# Fitting a nanobody to a fungal methyltransferase

The surface covered by the nanobody comprised a largely hydrophobic helical patch, an exposed strand and several acidic loops. It belonged to a ubiquinone/menaquinone biosynthesis methyltransferase from Botryosphaeriaceae.

Target sequence: MSAATPTQDGRRQPVTSLLTIGLDLDWAAAHLGHKLDMPTVRAAVAKGLQEFDAVPDLFHETYFFVPDDDDEVDNNNQENDDDRIRDEGRGVWAESERKIRGGGHQGRPWDGVCIGWGLRGQPDMTVVFERMVNLVREASPGSRLVFAGPAADHFGTAKRNWPNLRKVDQ

Starting nanobody: EVQLLESGGGEVQPGGSLRLSCAASGFTINLYNMHWYRQAPGKQREWVSTITIDGRTEYAESVKGRFTISRDNAKNTLYLQMSSLRAEDTAVYYCARTRSTRRRPDVWGQGTLVTVKP

Folding the sequences together gives this model.
Amino acid sequence: MSAATPTQDGRRQPVTSLLTIGLDLDWAAAHLGHKLDMPTVRAAVAKGLQEFDAVPDLFHETYFFVPDDDDEVDNNNQENDDDRIRDEGRGVWAESERKIRGGGHQGRPWDGVCIGWGLRGQPDMTVVFERMVNLVREASPGSRLVFAGPAADHFGTAKRNWPNLRKVDQ
Amino acid sequence: EVQLLESGGGEVQPGGSLRLSCAASGFTINLYNMHWYRQAPGKQREWVSTITIDGRTEYAESVKGRFTISRDNAKNTLYLQMSSLRAEDTAVYYCARTRSTRRRPDVWGQGTLVTVKP
């Protein structure tokens, strides 16, 4: 019976885990700002992420990807010798893999990886998008790939894939 | 213009409490990881606490259980509630932001002084 669910085995209560990978909004403003209304985009993304806070059965993490922060590029040319913060970054693709492979809730593999519209819907981002999809497939093969559309409806995207998710403030 | 402005510092007795605020302007606070750092006289700046984009909190061992980081997205403001203050908490406290792929902050506040008098 449902009332007899063990509490210690109930520590595995179903928590859906979702990693959202979005295009970094400062990078997007600098490189795509002529094509996008960036204040509107920022507001929509912020609101969408805040809605996840009202979903108690969702463990979520947000990662904003910066396309040209790859350590394969020589950032230490002579004109940039004092840019010490790039050593801390260690390349965006390595960090992306670490986030995806490392799992989410209690270290378990991500149930889903959501790729945002900034990465998927921009023609200039096609090669980055392709590489990211293949990285998710390689690093977390059990994760469902989930795609946000241009409306940035993050909760609706999650609910489409896990219909039992509910906001508690409705 | 992107800015962080701390307030709420002051003098307090040991065991006392203070609440620091950090007003953010020019960006939306929950799109970044937000941090408190502190720097005591003659020492290196040290990490104190973080609240992530997704609202998860982390604390340096030296402050765990005594300090609470929080934010108010409607006011675009970060907070540090400090309690059970000790002489070693005397420092200039800074708020800072990082982009999610970075560990080093790209924006710092000017700091607010907290003095715990013996």

All structures and changes in binding came from computation, not experiment. Residues are numbered sequentially along each chain, not by an antibody scheme. Each mutant was compared with its parent, the best design so far, called the template.

## 1. Asp54Leu/Arg102Phe

Asp54Leu/Arg102Phe was predicted to be severely damaging. In the template, CDR2 residue Asp54 hydrogen-bonded to target His60 and Thr62, while Arg102 in CDR3 formed a salt bridge with target Asp69. Hydrophobic side chains can supply neither interaction, which may explain why the mutant could not be placed reliably.

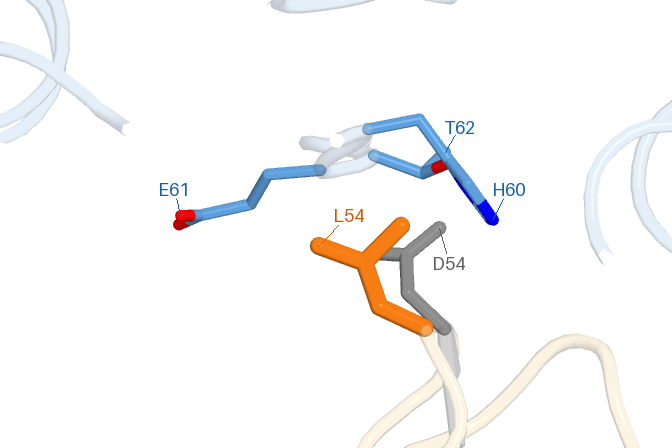
Asp54Leu overlaid on the template pose near target His60, Glu61 and Thr62 (old side chain gray, new orange, target blue). The close-ups each come from a single predicted structure, whose polar contacts are dashed; the description keeps to bonds found in a majority of the models.

## 2. Leu31Ile/Arg103Gly

Leu31Ile/Arg103Gly was also predicted to be highly damaging, and gave no dependable complex. Leu31 in CDR1 had nestled against target Leu25, Arg42, Val45, Ala46 and Phe64. Isoleucine branches closer to the backbone and may have fitted poorly, although glycine could also have loosened CDR3.

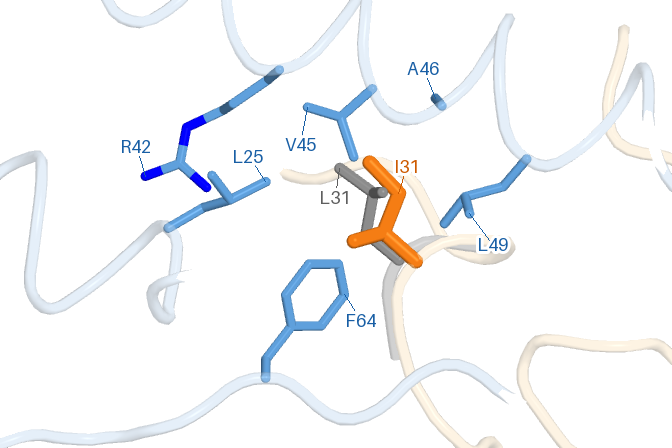
Leu31Ile overlaid on the template pose near target Leu25, Val45 and Phe64.

## 3. Ser100Thr/Thr101Arg/Arg104Lys

These CDR3 replacements were predicted to be strongly damaging. Ser100 had hydrogen-bonded to the backbone of target Phe64, Thr101 had touched target Tyr63, and Arg104 had lain against target Ile85 and Glu88. Without a trustworthy mutant structure, the cause remained unresolved.

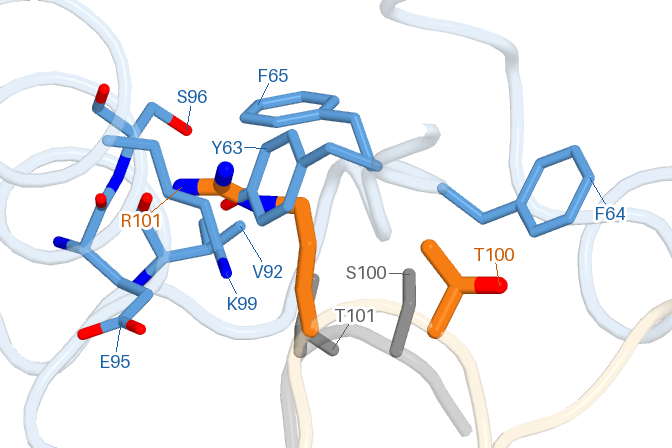
Thr101Arg and Ser100Thr overlaid on the template pose near target Tyr63 and Phe64.

## 4. Asn30Leu/Arg56Lys/Thr101Arg

Predicted to be very damaging, this combination left the binder's position uncertain. Asn30 had hydrogen-bonded to the backbone of target Ala46, and Arg56 had engaged target Phe59, His60 and Glu61. Together with the change at 101, these replacements disturbed all three binding loops, perhaps more than this template could absorb.

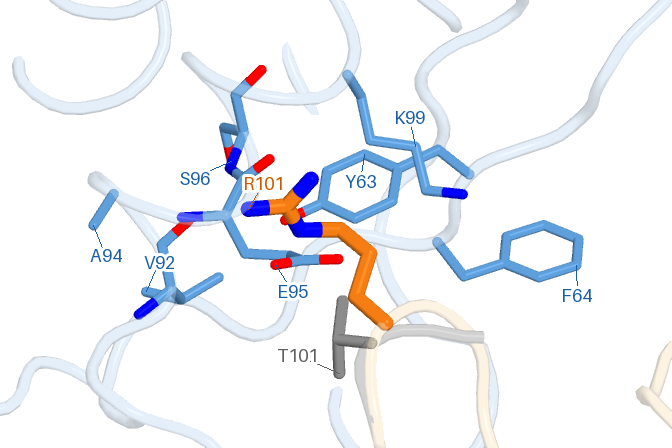
Thr101Arg overlaid on the template pose near target Tyr63 and Glu95.

## 5. Thr28Ile/Ile53Leu/Thr101Arg

This mutant was predicted to be advantageous and became the template. The binder shifted, and Arg101 exchanged threonine's contact with target Tyr63 for salt bridges to Asp69 and Glu95, an acidic pair suited to a long, positive side chain. Ile28 packed against target Arg42 and Ala46, where threonine had only grazed Ala46. Leu53 preserved the packing on target Thr62 and Phe64. Since Thr101Arg also appeared in mutants 3 and 4, its value probably depended on the accompanying residues.

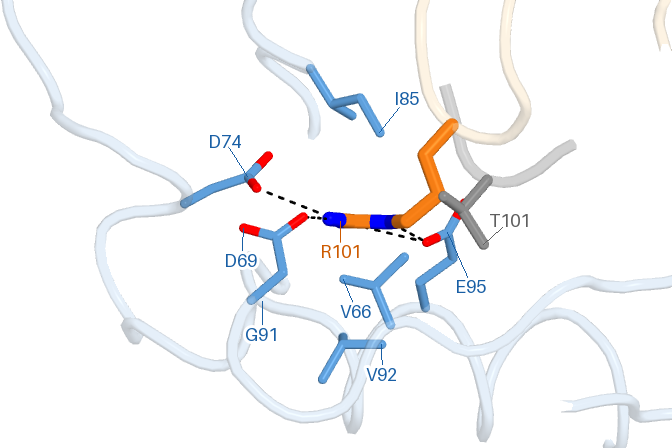
Thr101Arg with target Val66, Asp69 and Glu95.

## 6. Asp54Asn/Arg104Lys

The conservative pair Asp54Asn/Arg104Lys was predicted to be advantageous, and both were carried forward. Asn54 gave up aspartate's bonds to target His60 but kept one to the backbone of Thr62. Removing a negative charge beside target Glu61 plausibly eased repulsion. Lys104 retained arginine's packing on target Asp83 and added a hydrogen bond to it through its own backbone.

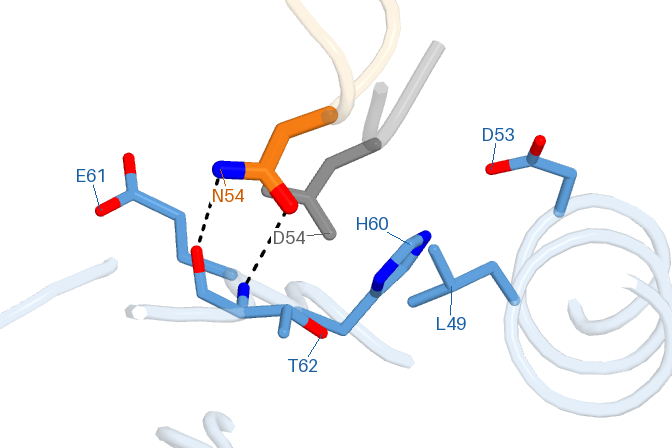
Asp54Asn with target His60, Glu61 and Thr62.

## 7. Ile28Leu/Leu31Met/Ser100Thr

A severely damaging effect was predicted for this trio. In an altered pose, Leu28 lost target Arg42, Met31 lost target Leu25, and Thr100 lacked serine's hydrogen bond to target Asp24. Binder Asn30 and Tyr32 also lost hydrogen bonds. The helical patch seemed sensitive to shape as well as hydrophobicity.

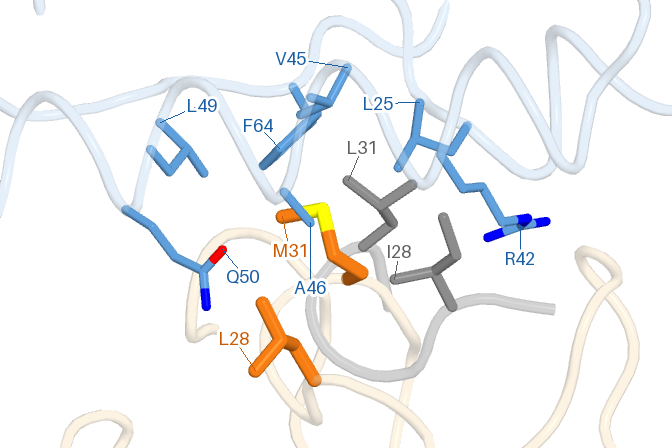
Leu31Met and Ile28Leu with target Leu25, Arg42 and Ala46.

## 8. Asn54Arg/Ser100Tyr/Arg102Asn

This set was predicted to be highly damaging, and no convincing complex emerged. Asn54 and Ser100 had hydrogen-bonded to target Thr62 and Asp24, respectively, and their bulky successors may not have fitted. Any relief from removing Arg102's charge near target Arg84 was apparently insufficient.

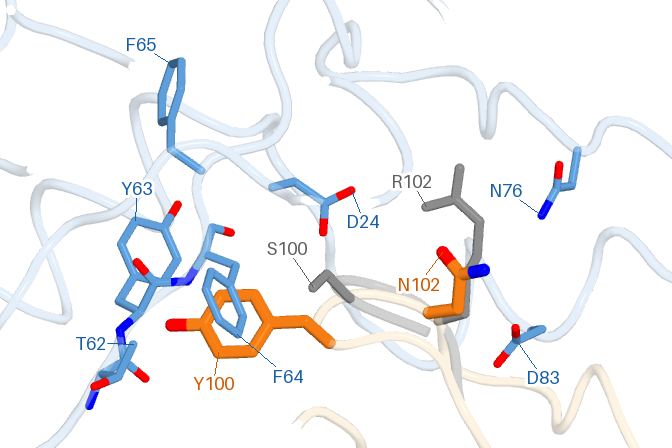
Ser100Tyr and Arg102Asn overlaid on the template pose near target Asp24, Phe64 and Asp83.

## 9. Leu31Gln/Asn54Tyr/Arg101Gln

These replacements were likewise predicted to be strongly damaging, with no reliable pose. Gln31 brought a polar amide to the hydrophobic patch, Tyr54 added bulk beside the target strand, and Gln101 could not form salt bridges to target Asp69 and Glu95. Any of these could have contributed.

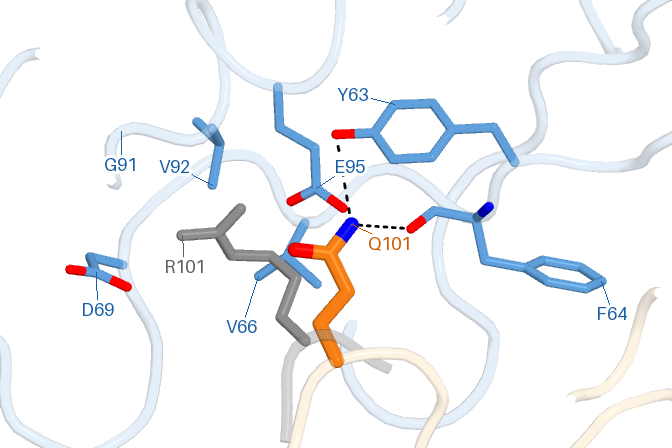
Arg101Gln with target Asp69, Val92 and Glu95.

## 10. Tyr32Ala/Arg56Asn/Arg102Pro

This mutant was predicted to be damaging. Ala32 lost tyrosine's hydrogen bond and packing with target Asp26, and Asn56 lost arginine's contact with target Phe59. The binder moved and Pro102 met target Glu95, but the new contacts apparently did not compensate.

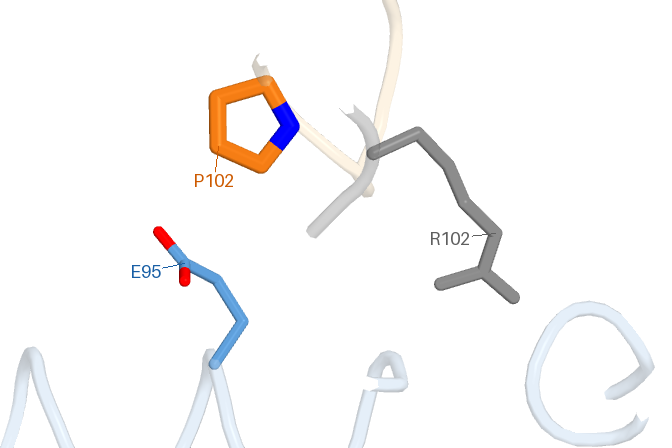
Arg102Pro near target Glu95, with the template overlaid on the new pose.

## 11. Arg101Asn/Arg102Ile

Replacing both arginines was predicted to be damaging. Asn101 hydrogen-bonded to target Tyr63 instead of reaching Asp69 and Glu95, while Ile102 merely brushed target Val66. The accompanying shift separated binder Asn30 from target Ala46, suggesting that the salt bridges had helped orient the whole nanobody.

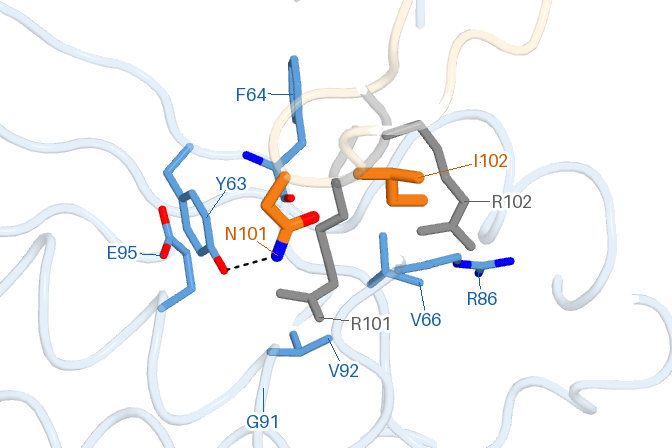
Arg101Asn and Arg102Ile with target Tyr63, Val66 and Glu95.

## 12. Leu31Phe/Arg101Ser

Leu31Phe/Arg101Ser was predicted to be very damaging. Phe31 still occupied the hydrophobic patch, and Ser101 traded the salt bridges for hydrogen bonds to the backbone of target Phe64 and Val66. The pose changed, however, pulling binder Ile28 away from target Arg42 and Ala46. The larger ring, the missing charge or both may have been responsible.

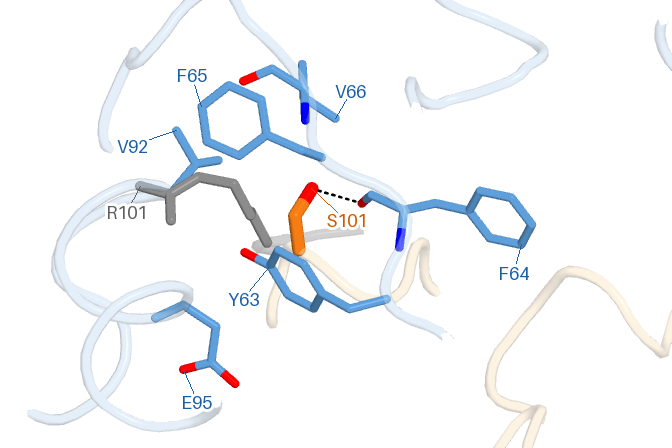
Arg101Ser near target Phe64 and Val66, with the template overlaid on the new pose.

## 13. Asn30Leu/Arg56Lys

Predicted to be advantageous, Asn30Leu/Arg56Lys entered the template. Leu30 exchanged a hydrogen bond for broader packing along the target helix, at Ala46 and Gln50. Lys56 replaced arginine's contact with target Phe59 by a salt bridge to Glu61, and binder Arg102 gained one to target Asp83. All three replacements of mutant 4 were now present, so their effect evidently depended on the surrounding sequence.

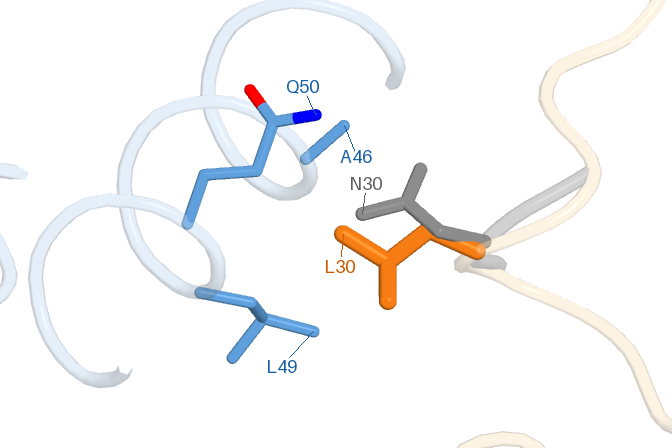
Asn30Leu with target Ala46, Leu49 and Gln50.

## 14. Ser100Gly/Arg103Ile

This pair was predicted to be damaging. Gly100 lost the hydrogen bond to target Asp24. Arg103 had lain along target Asp83, Arg84 and Ile85, bonding to Asp83 through its backbone, whereas Ile103 touched target Arg86 instead. Both changes probably loosened the hold of CDR3.

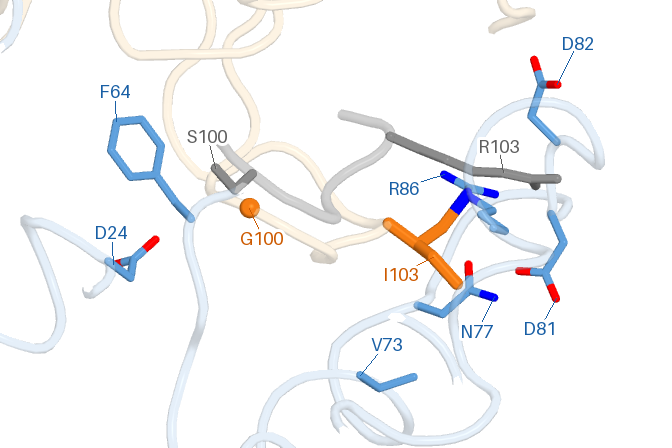
Arg103Ile and Ser100Gly with target Asp24 and Arg86.

## 15. Leu31Ile/Lys104Glu

Leu31Ile/Lys104Glu was predicted to be severely damaging, and the mutant found no credible placement. Isoleucine again reshaped the side chain facing target Leu25, Arg42 and Ala46, while Glu104 put a negative charge where lysine had met target Asp83. Poor fit and repulsion were both plausible causes.

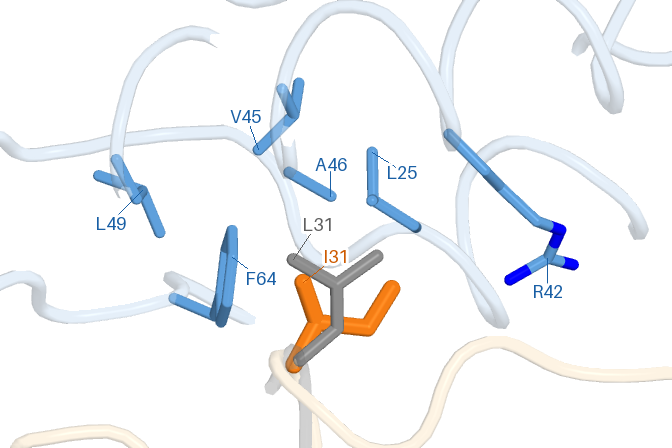
Leu31Ile with target Leu25, Arg42 and Ala46.

## What the target wants from a binder

Mutant 13 was the best design, with a confidently modelled interface and far better predicted binding than the start. It carried Thr28Ile/Asn30Leu/Ile53Leu/Asp54Asn/Arg56Lys/Thr101Arg/Arg104Lys.

Final sequence: EVQLLESGGGEVQPGGSLRLSCAASGFIILLYNMHWYRQAPGKQREWVSTITLNGKTEYAESVKGRFTISRDNAKNTLYLQMSSLRAEDTAVYYCARTRSRRRKPDVWGQGTLVTVKP

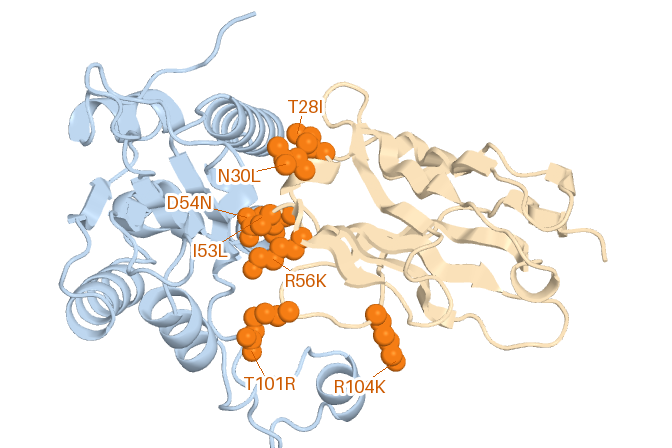
The final complex, with the target pale blue, the binder pale orange and the replaced side chains as orange spheres.

Because no replacement was tested alone, individual preferences remain inferences. Against the target helices, the predictions favored aliphatic side chains at binder positions 28, 30 and 31, with Tyr32 bonding to target Asp26. Along the strand, they favored hydrophobic Leu53, neutral Asn54 and positive Lys56. In CDR3, they favored a small hydroxyl side chain at 100, Arg101 reaching target Asp69 and Glu95, and basic residues at 102 to 104 around target Asp83.

The predictions disfavored every mutant that replaced binder Leu31, Ser100 or Arg101, put a large or hydrophobic residue at 54, or removed a positive charge from CDR3.